Designing a minibinder for a Companilactobacillus peptidoglycan-binding protein

Target sequence: MGNVGYDLYNGVEGVKVYLVRRYFGYSNAHTIYDSSVAASVRSFQARRGLPATGVVNLATWENMGFSESSWYDIDSYVAPLETNQTSTRSDHIEAMINQAYKYLGQTWISGAASSPQYGVDCSGLVTQALYASGINPAPVSAIQHAQVGNEWNSRMLWSDGRMPKVDFNNRQRGDLIFYTDPSTGLIWHVGILLNRDTMIESWPYAVQVHSIYSGRGNIAGVKRVFA

Starting binder: LAYEKFLIEQDPELYMLVKMHTEEFTPEQREIFDSLMEEALRLGPEHAEEMLEKMRAFAKEHGIDVKRAEHIVKNFIRVIERAERRAQ

Backbone model:
Amino acid sequence: MGNVGYDLYNGVEGVKVYLVRRYFGYSNAHTIYDSSVAASVRSFQARRGLPATGVVNLATWENMGFSESSWYDIDSYVAPLETNQTSTRSDHIEAMINQAYKYLGQTWISGAASSPQYGVDCSGLVTQALYASGINPAPVSAIQHAQVGNEWNSRMLWSDGRMPKVDFNNRQRGDLIFYTDPSTGLIWHVGILLNRDTMIESWPYAVQVHSIYSGRGNIAGVKRVFA
Amino acid sequence: LAYEKFLIEQDPELYMLVKMHTEEFTPEQREIFDSLMEEALRLGPEHAEEMLEKMRAFAKEHGIDVKRAEHIVKNFIRVIERAERRAQ
Repeated sequence: MGNVGYDLYNGVEGVKVYLVRRYFGYSNAHTIYDSSVAASVRSFQARRGLPATGVVNLATWENMGFSESSWYDIDSYVAPLETNQTSTRSDHIEAMINQAYKYLGQTWISGAASSPQYGVDCSGLVTQALYASGINPAPVSAIQHAQVGNEWNSRMLWSDGRMPKVDFNNRQRGDLIFYTDPSTGLIWHVGILLNRDTMIESWPYAVQVHSIYSGRGNIAGVKRVFA
Repeated sequence: LAYEKFLIEQDPELYMLVKMHTEEFTPEQREIFDSLMEEALRLGPEHAEEMLEKMRAFAKEHGIDVKRAEHIVKNFIRVIERAERRAQ
């Protein structure tokens, strides 16, 4: 349960929370608004003559020196890294899938690549799963991915030469599966294979586990993230 | 239709959802739905609440899943908002 809105409070995550944490000098090991951040915000609010709620609203945000435009433009989350230098290929695959599962049942939201409390579209789920596994799929920094114009959609994931396309018959857990619209030929969907026959996906109306064979258009192929 | 071309360009996945949602519609229901989507595109995000109310009323009157109809319009408004911000 989270607040699908702008205010920041205990338990929410995301880029705005990261910025608030950095303002107070907290580590960047995670982007969670915790009780320490709430206490710092309450003290800050008291010093500035604001209601000392421990909740960052627009007034508090602006008092920290952030712009009103950024309050409305930043709607993103960067999954905490779940792998390290000793992680195996299997560990990276499982980190990716584990992160995707945190979204299970969460509402599909067009253009979103956000926290499990807010939601994702098809490529947003993949992007957040990859962040947790140590991969940034886009040409911009993870922090910048939420800014308008930095979207890394399924067509861009499909076209990106950094992740090789592999023979569909060799598909395996952890591969990305892509679909085209039969009427236009456009890539319009991507999911994460759990096995040869099922995927986890953000598909309208929610993140779900689904067969790869029905209801998504034509299979375009698969791409391998972890060789 | 203008909204369909817009969706194909801006969010093909939402376009796929719209096609699936309207597959079962009678010609009358399709015409009304298309008209509402065209109106939403023309009026823009400032009229979001009005368009949600109209879509809910259409869905209720025709026995269409109200939550799914609302979900489509909410996401369509998001696509319009993003397109406007990109143009700036």

All structures and outcomes here are computed predictions, and none is an experimental measurement.

The first variant changes the binder's arginine 82 to histidine. This arginine, in helix 5, only grazes the target's Gly111, Val148 and Glu151. The predicted effect on binding is strongly negative. No reliable pose emerges, which such faint contacts do not explain, though positive charge near Glu151 may matter.

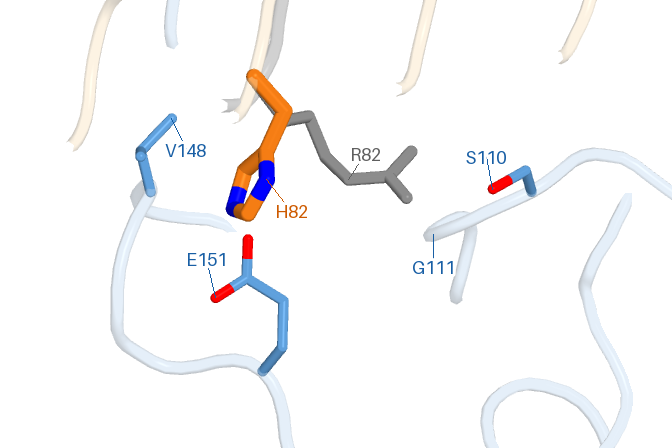
Arginine 82 (gray) to histidine (orange), overlaid on the template pose near target Val148 and Glu151 (blue). These views use one predicted model apiece and draw its polar contacts as dashes; the text goes by what most predictions agree on, which may be fewer bonds.

Next, aspartate 11 goes to glutamine and methionine 16 to phenylalanine. Asp11, in a loop, hydrogen-bonds to target Ser110, while Met16, in helix 2, rests against target Trp188 and Trp203. With both present, the binder's hold is expected to loosen greatly. The pose becomes uncertain, and either mutation could be responsible.

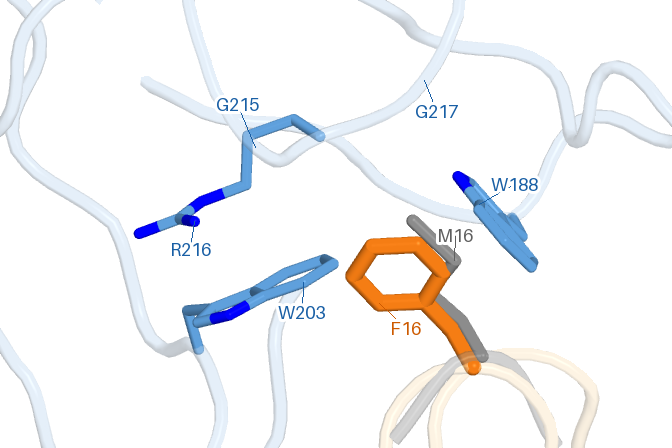
Methionine 16 to phenylalanine, overlaid near target Trp188 and Trp203.

Arginine 86 to alanine replaces a helix 5 residue that lies against target Val148 and forms a salt bridge with Glu151. This binder is predicted to grip much worse. It has no dependable placement, probably because a methyl group supplies neither reach nor charge.

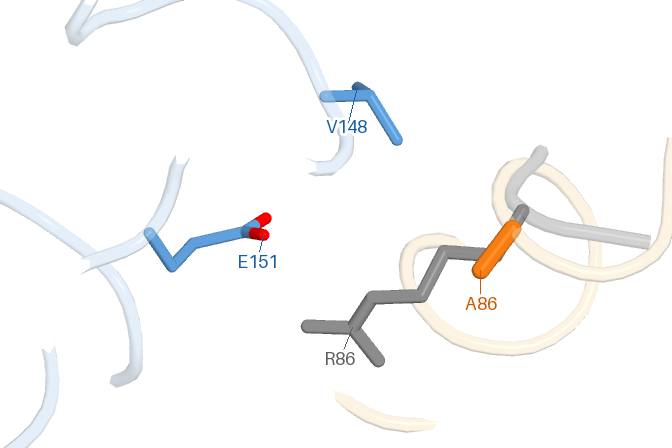
Arginine 86 to alanine, overlaid near target Val148 and Glu151.

Arginine 68 to tyrosine comes with asparagine 75 to leucine, both in helix 5. Arg68 leans on target Tyr205; Asn75 touches target Trp108 and Ser110 and hydrogen-bonds to the latter's backbone. The variant shows a large loss of predicted affinity. Its pose is unresolved. Leucine cannot make that side-chain hydrogen bond, although the tyrosine may also contribute.

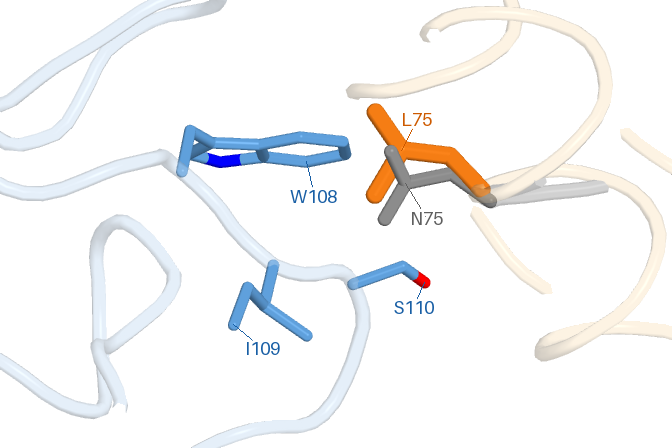
Asparagine 75 to leucine, overlaid near target Trp108 and Ser110.

Now consider glutamate 13 to methionine, in helix 2. The glutamate hydrogen-bonds to target Trp108 and His189 and also touches Cys122. Modelled engagement is far below the template's. No convincing complex forms, suggesting that this site needs polar atoms as well as length.

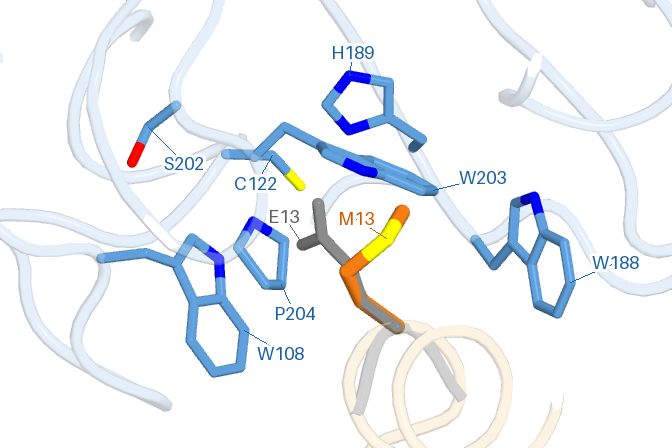
Glutamate 13 to methionine, overlaid near target Trp108, Cys122 and His189.

Arginine 85 to phenylalanine alters a helix 5 residue that pairs with target Asp73 and contacts Val148. With this mutation, recognition is predicted to deteriorate sharply. The binder finds no clear position, plausibly because the ring cannot pair with an acid.

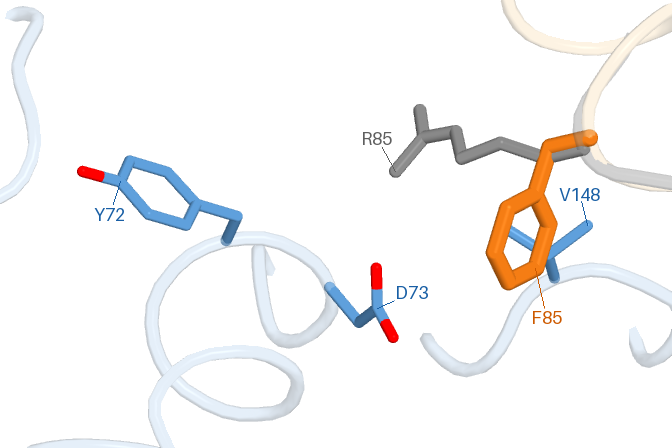
Arginine 85 to phenylalanine, overlaid near target Asp73 and Val148.

Histidine 21 to phenylalanine lies in helix 2, where the histidine just brushes target Tyr205. The predicted effect on binding is positive, and this variant becomes the template. Phenylalanine also makes only glancing contact, while the binder's Glu13 gains packing against target Trp188. The benefit may be indirect, since the local contacts do not account for it.

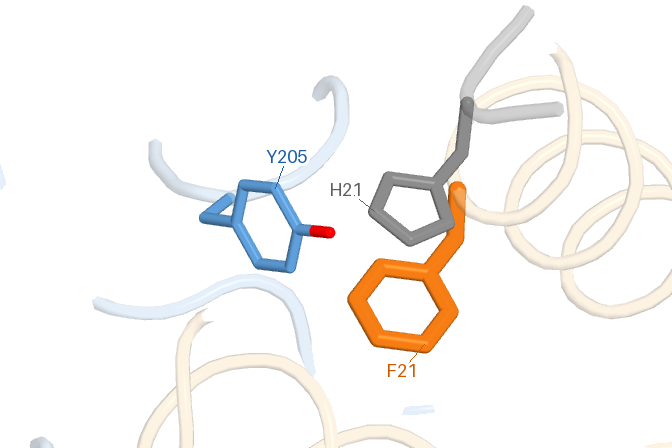
Histidine 21 to phenylalanine, beside target Tyr205.

Methionine 16 to phenylalanine is now paired with asparagine 75 to serine. Met16 sits against target Trp188 and Trp203, and Asn75 bonds to the backbone of target Ser110. Given both mutations, the modelled hold loosens severely. No trustworthy pose remains. Phenylalanine may crowd the tryptophans, or serine may be too short for the bond.

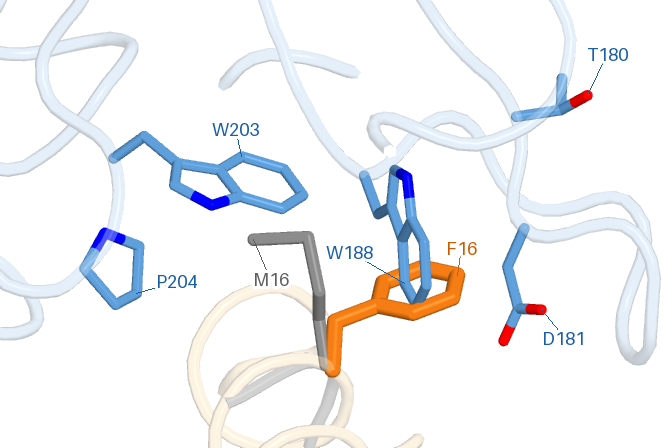
Methionine 16 to phenylalanine, overlaid near target Trp188, Trp203 and Pro204.

Leucine 14 to methionine and methionine 16 to proline both fall in helix 2. Leu14 contacts target Trp108, and Met16 contacts target Trp188 and Trp203. This binder is predicted to grip far better, and both mutations enter the template. The new residues keep the same partners, but the pose shifts: the binder's Glu13 now touches target Ser154 and hydrogen-bonds to its backbone, and its Lys19 reaches target Trp188. Proline's compact ring often stacks well on tryptophan and may let the helix settle differently, but neither mutation is tested alone.

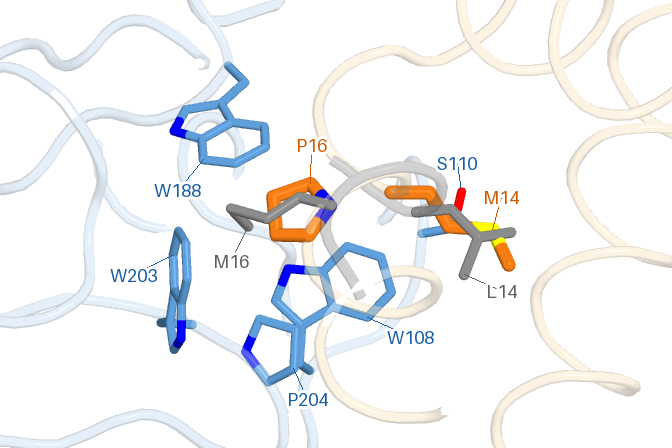
Leucine 14 to methionine and methionine 16 to proline, with target Trp108, Trp188 and Trp203.

Arginine 82 to isoleucine follows. In this template, the arginine contacts target Val148 and forms a salt bridge with Glu151. Predicted affinity falls steeply. The pose moves and isoleucine scarcely reaches Glu151. As with histidine, the likely deficit is a long, positively charged side chain.

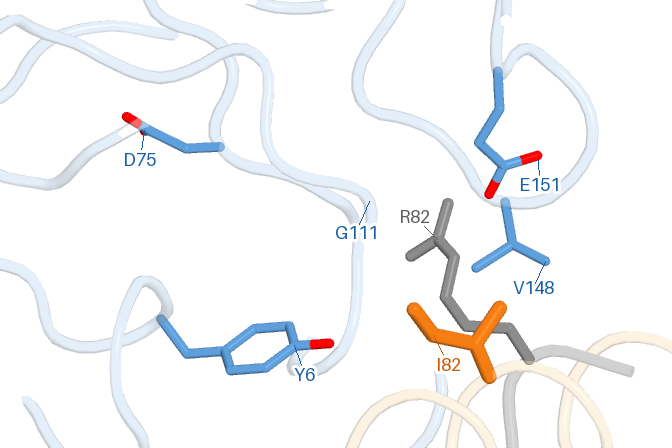
Arginine 82 to isoleucine, near target Val148 and Glu151.

Glutamate 13 to valine changes a residue that now hydrogen-bonds to target Ser123 and Ser154 and touches Cys122 and Trp188, while sitting near the like charge of Asp121. Computed engagement is greatly reduced relative to the template. The pose is undetermined. Valine, like methionine, lacks the carboxylate, whose hydrogen bonds apparently outweigh any repulsion.

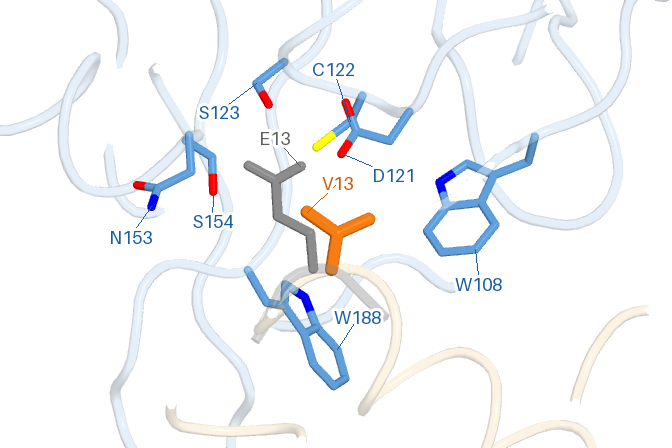
Glutamate 13 to valine, overlaid near target Asp121, Ser123 and Ser154.

Proline 12 to valine, in helix 2, accompanies arginine 78 to histidine, in helix 5. Pro12 touches target Arg155; Arg78 pairs with target Asp75, lies against Ile109 and bonds to the Ser110 backbone. With these mutations, recognition is expected to worsen markedly. In a shifted pose, valine meets target Leu186 and Trp188, and histidine bonds to the target's own Glu13. The binder's Glu13 loses target Cys122, and its Arg82 loses target Val148. Removing Arg78's anchoring is a plausible cause, though valine may share the blame.

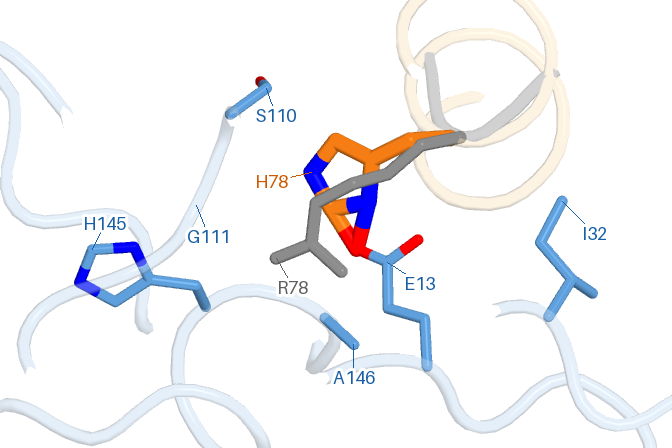
Arginine 78 to histidine, with the old binder laid onto the new pose, near target Glu13 and Ser110.

The next variant combines proline 16 to methionine with arginine 86 to histidine. Pro16 lies against target Trp188 and Trp203, and Arg86 touches target Val148 and pairs with Glu151. The computed effect on binding is strongly negative. Methionine keeps both tryptophans and histidine touches target Val148 and Gly149, but the salt bridge disappears, as do the binder Glu13's packing and backbone bond with target Ser154. Either loss could matter.

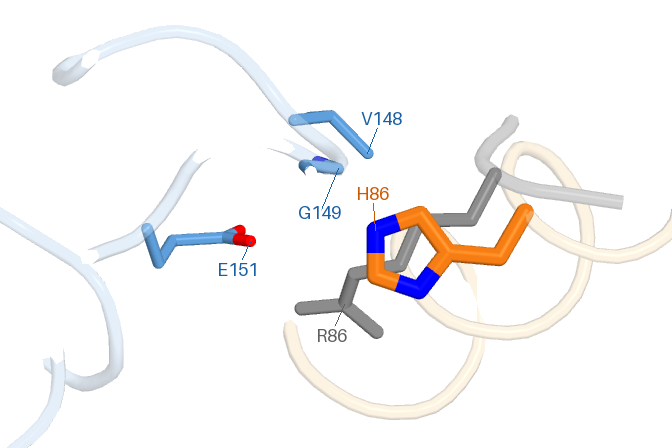
Arginine 86 to histidine, near target Val148, Gly149 and Glu151.

Proline 16 to asparagine is tried with arginine 82 to isoleucine, replacing residues that meet the target's tryptophan pair and Glu151, respectively. With both in place, the predicted hold weakens drastically. No credible pose is found. Isoleucine alone already incurs a large penalty, so we learn little about asparagine.

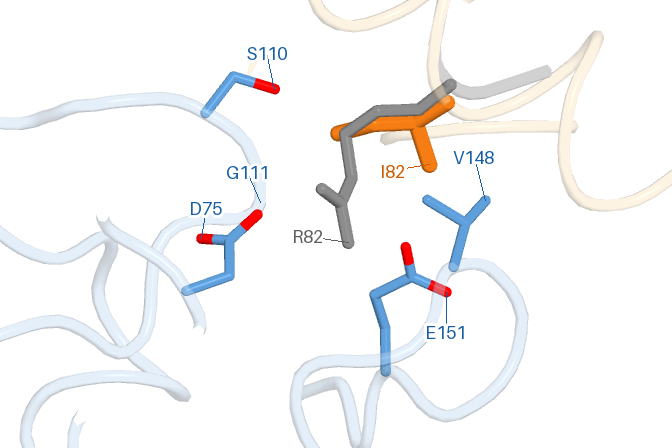
Arginine 82 to isoleucine, overlaid near target Val148 and Glu151.

Valine 79 to aspartate affects a helix 5 residue in marginal contact with target Ser110. This binder is expected to grip far worse. Its placement is unclear, and so slight a contact offers no explanation; aspartate might destabilize the helix or be poorly solvated here.

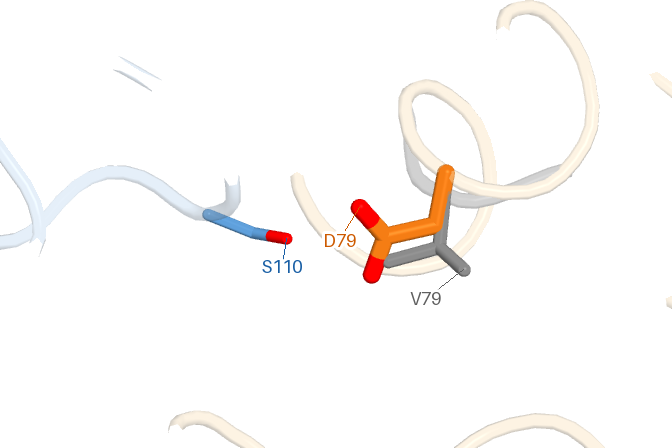
Valine 79 to aspartate, overlaid near target Ser110.

Tyrosine 15 to leucine, in helix 2, comes with arginine 68 to lysine. Tyr15 rests on target Trp188, and Arg68 on target Tyr205. The variant gains predicted affinity, and both mutations are carried forward. Each new residue keeps its partner, while the binder's Pro16 adds target Pro204 and its Lys19 leaves target Trp188. Smaller side chains may allow a snugger fit, though their separate contributions are unknown.

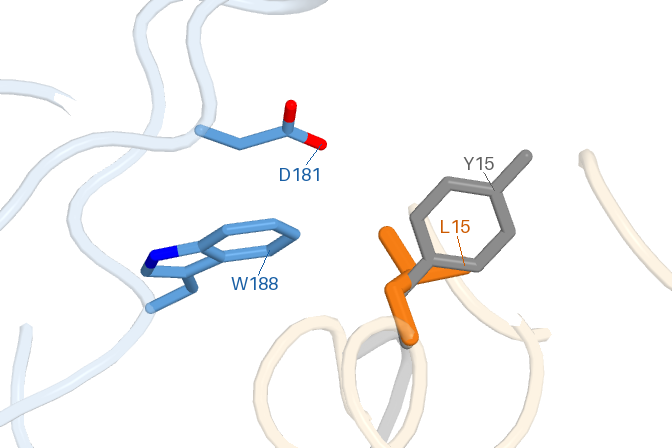
Tyrosine 15 to leucine, near target Asp181 and Trp188.

Asparagine 75 to glutamate is joined by arginine 82 to leucine. Asn75 bonds to the backbone of target Ser110, and Arg82 pairs with target Glu151. Predicted engagement drops far below the template's. The complex has no well-defined pose. Glutamate lacks the amide's hydrogen-bond donor and leucine cannot form a salt bridge, so either could be the cause.

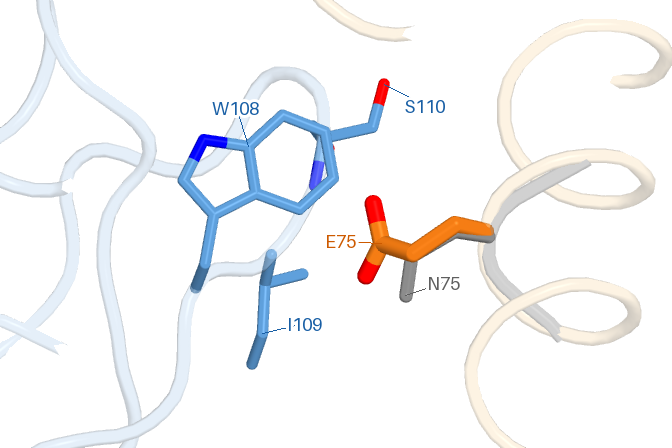
Asparagine 75 to glutamate, overlaid near target Trp108, Ile109 and Ser110.

Glutamate 13 to tyrosine is combined with methionine 20 to tryptophan. Glu13 bonds to target Ser123 and Ser154, while Met20, in helix 2, contacts target Trp203 and Tyr205. With both mutations, modelled recognition deteriorates greatly. No reliable pose results. Loss of the carboxylate fits the earlier results at position 13, though either bulky ring could also crowd the interface.

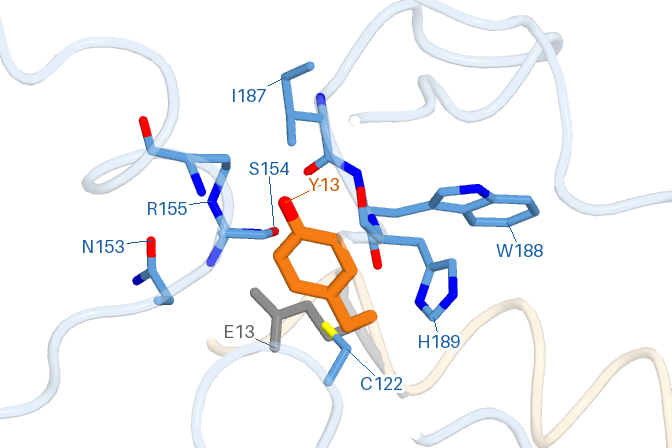
Glutamate 13 to tyrosine, overlaid near target Cys122, Ser154 and Trp188.

The best design carries leucine 14 to methionine, tyrosine 15 to leucine, methionine 16 to proline, histidine 21 to phenylalanine and arginine 68 to lysine. It has a confidently modelled interface and is predicted to bind far better than the starting binder.

Final binder: LAYEKFLIEQDPEMLPLVKMFTEEFTPEQREIFDSLMEEALRLGPEHAEEMLEKMRAFAKEHGIDVKKAEHIVKNFIRVIERAERRAQ

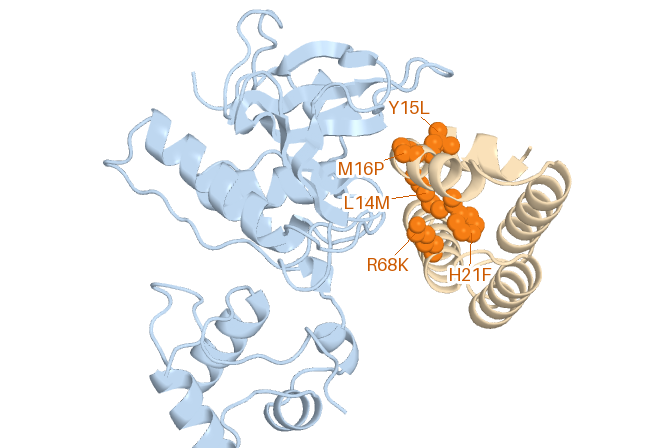
The final complex, with the target pale blue, the binder pale orange and the mutated side chains as orange spheres.

For this target, the predictions favor a helix 2 that presents glutamate at position 13 to the target's Ser123 and Ser154, followed by nonpolar residues against its aromatic surface. In the best design, the binder's Met14 meets target Trp108, Leu15 and Pro16 meet Trp188, and Leu17 and Met20 meet Tyr205. Phenylalanine is favored over histidine at position 21, at the edge of the interface.

On helix 5, the predictions favor arginines at 82 and 86 for the target's Glu151, and at 85 beside its Val148. The binder's Asn75 and Arg78 bond to the target's Ser110 backbone and appear worth keeping, though they are only changed in double mutants. The predictions argue against nonpolar residues at 13, short or uncharged replacements for these arginines, aspartate at 79 and, less certainly, phenylalanine at 16.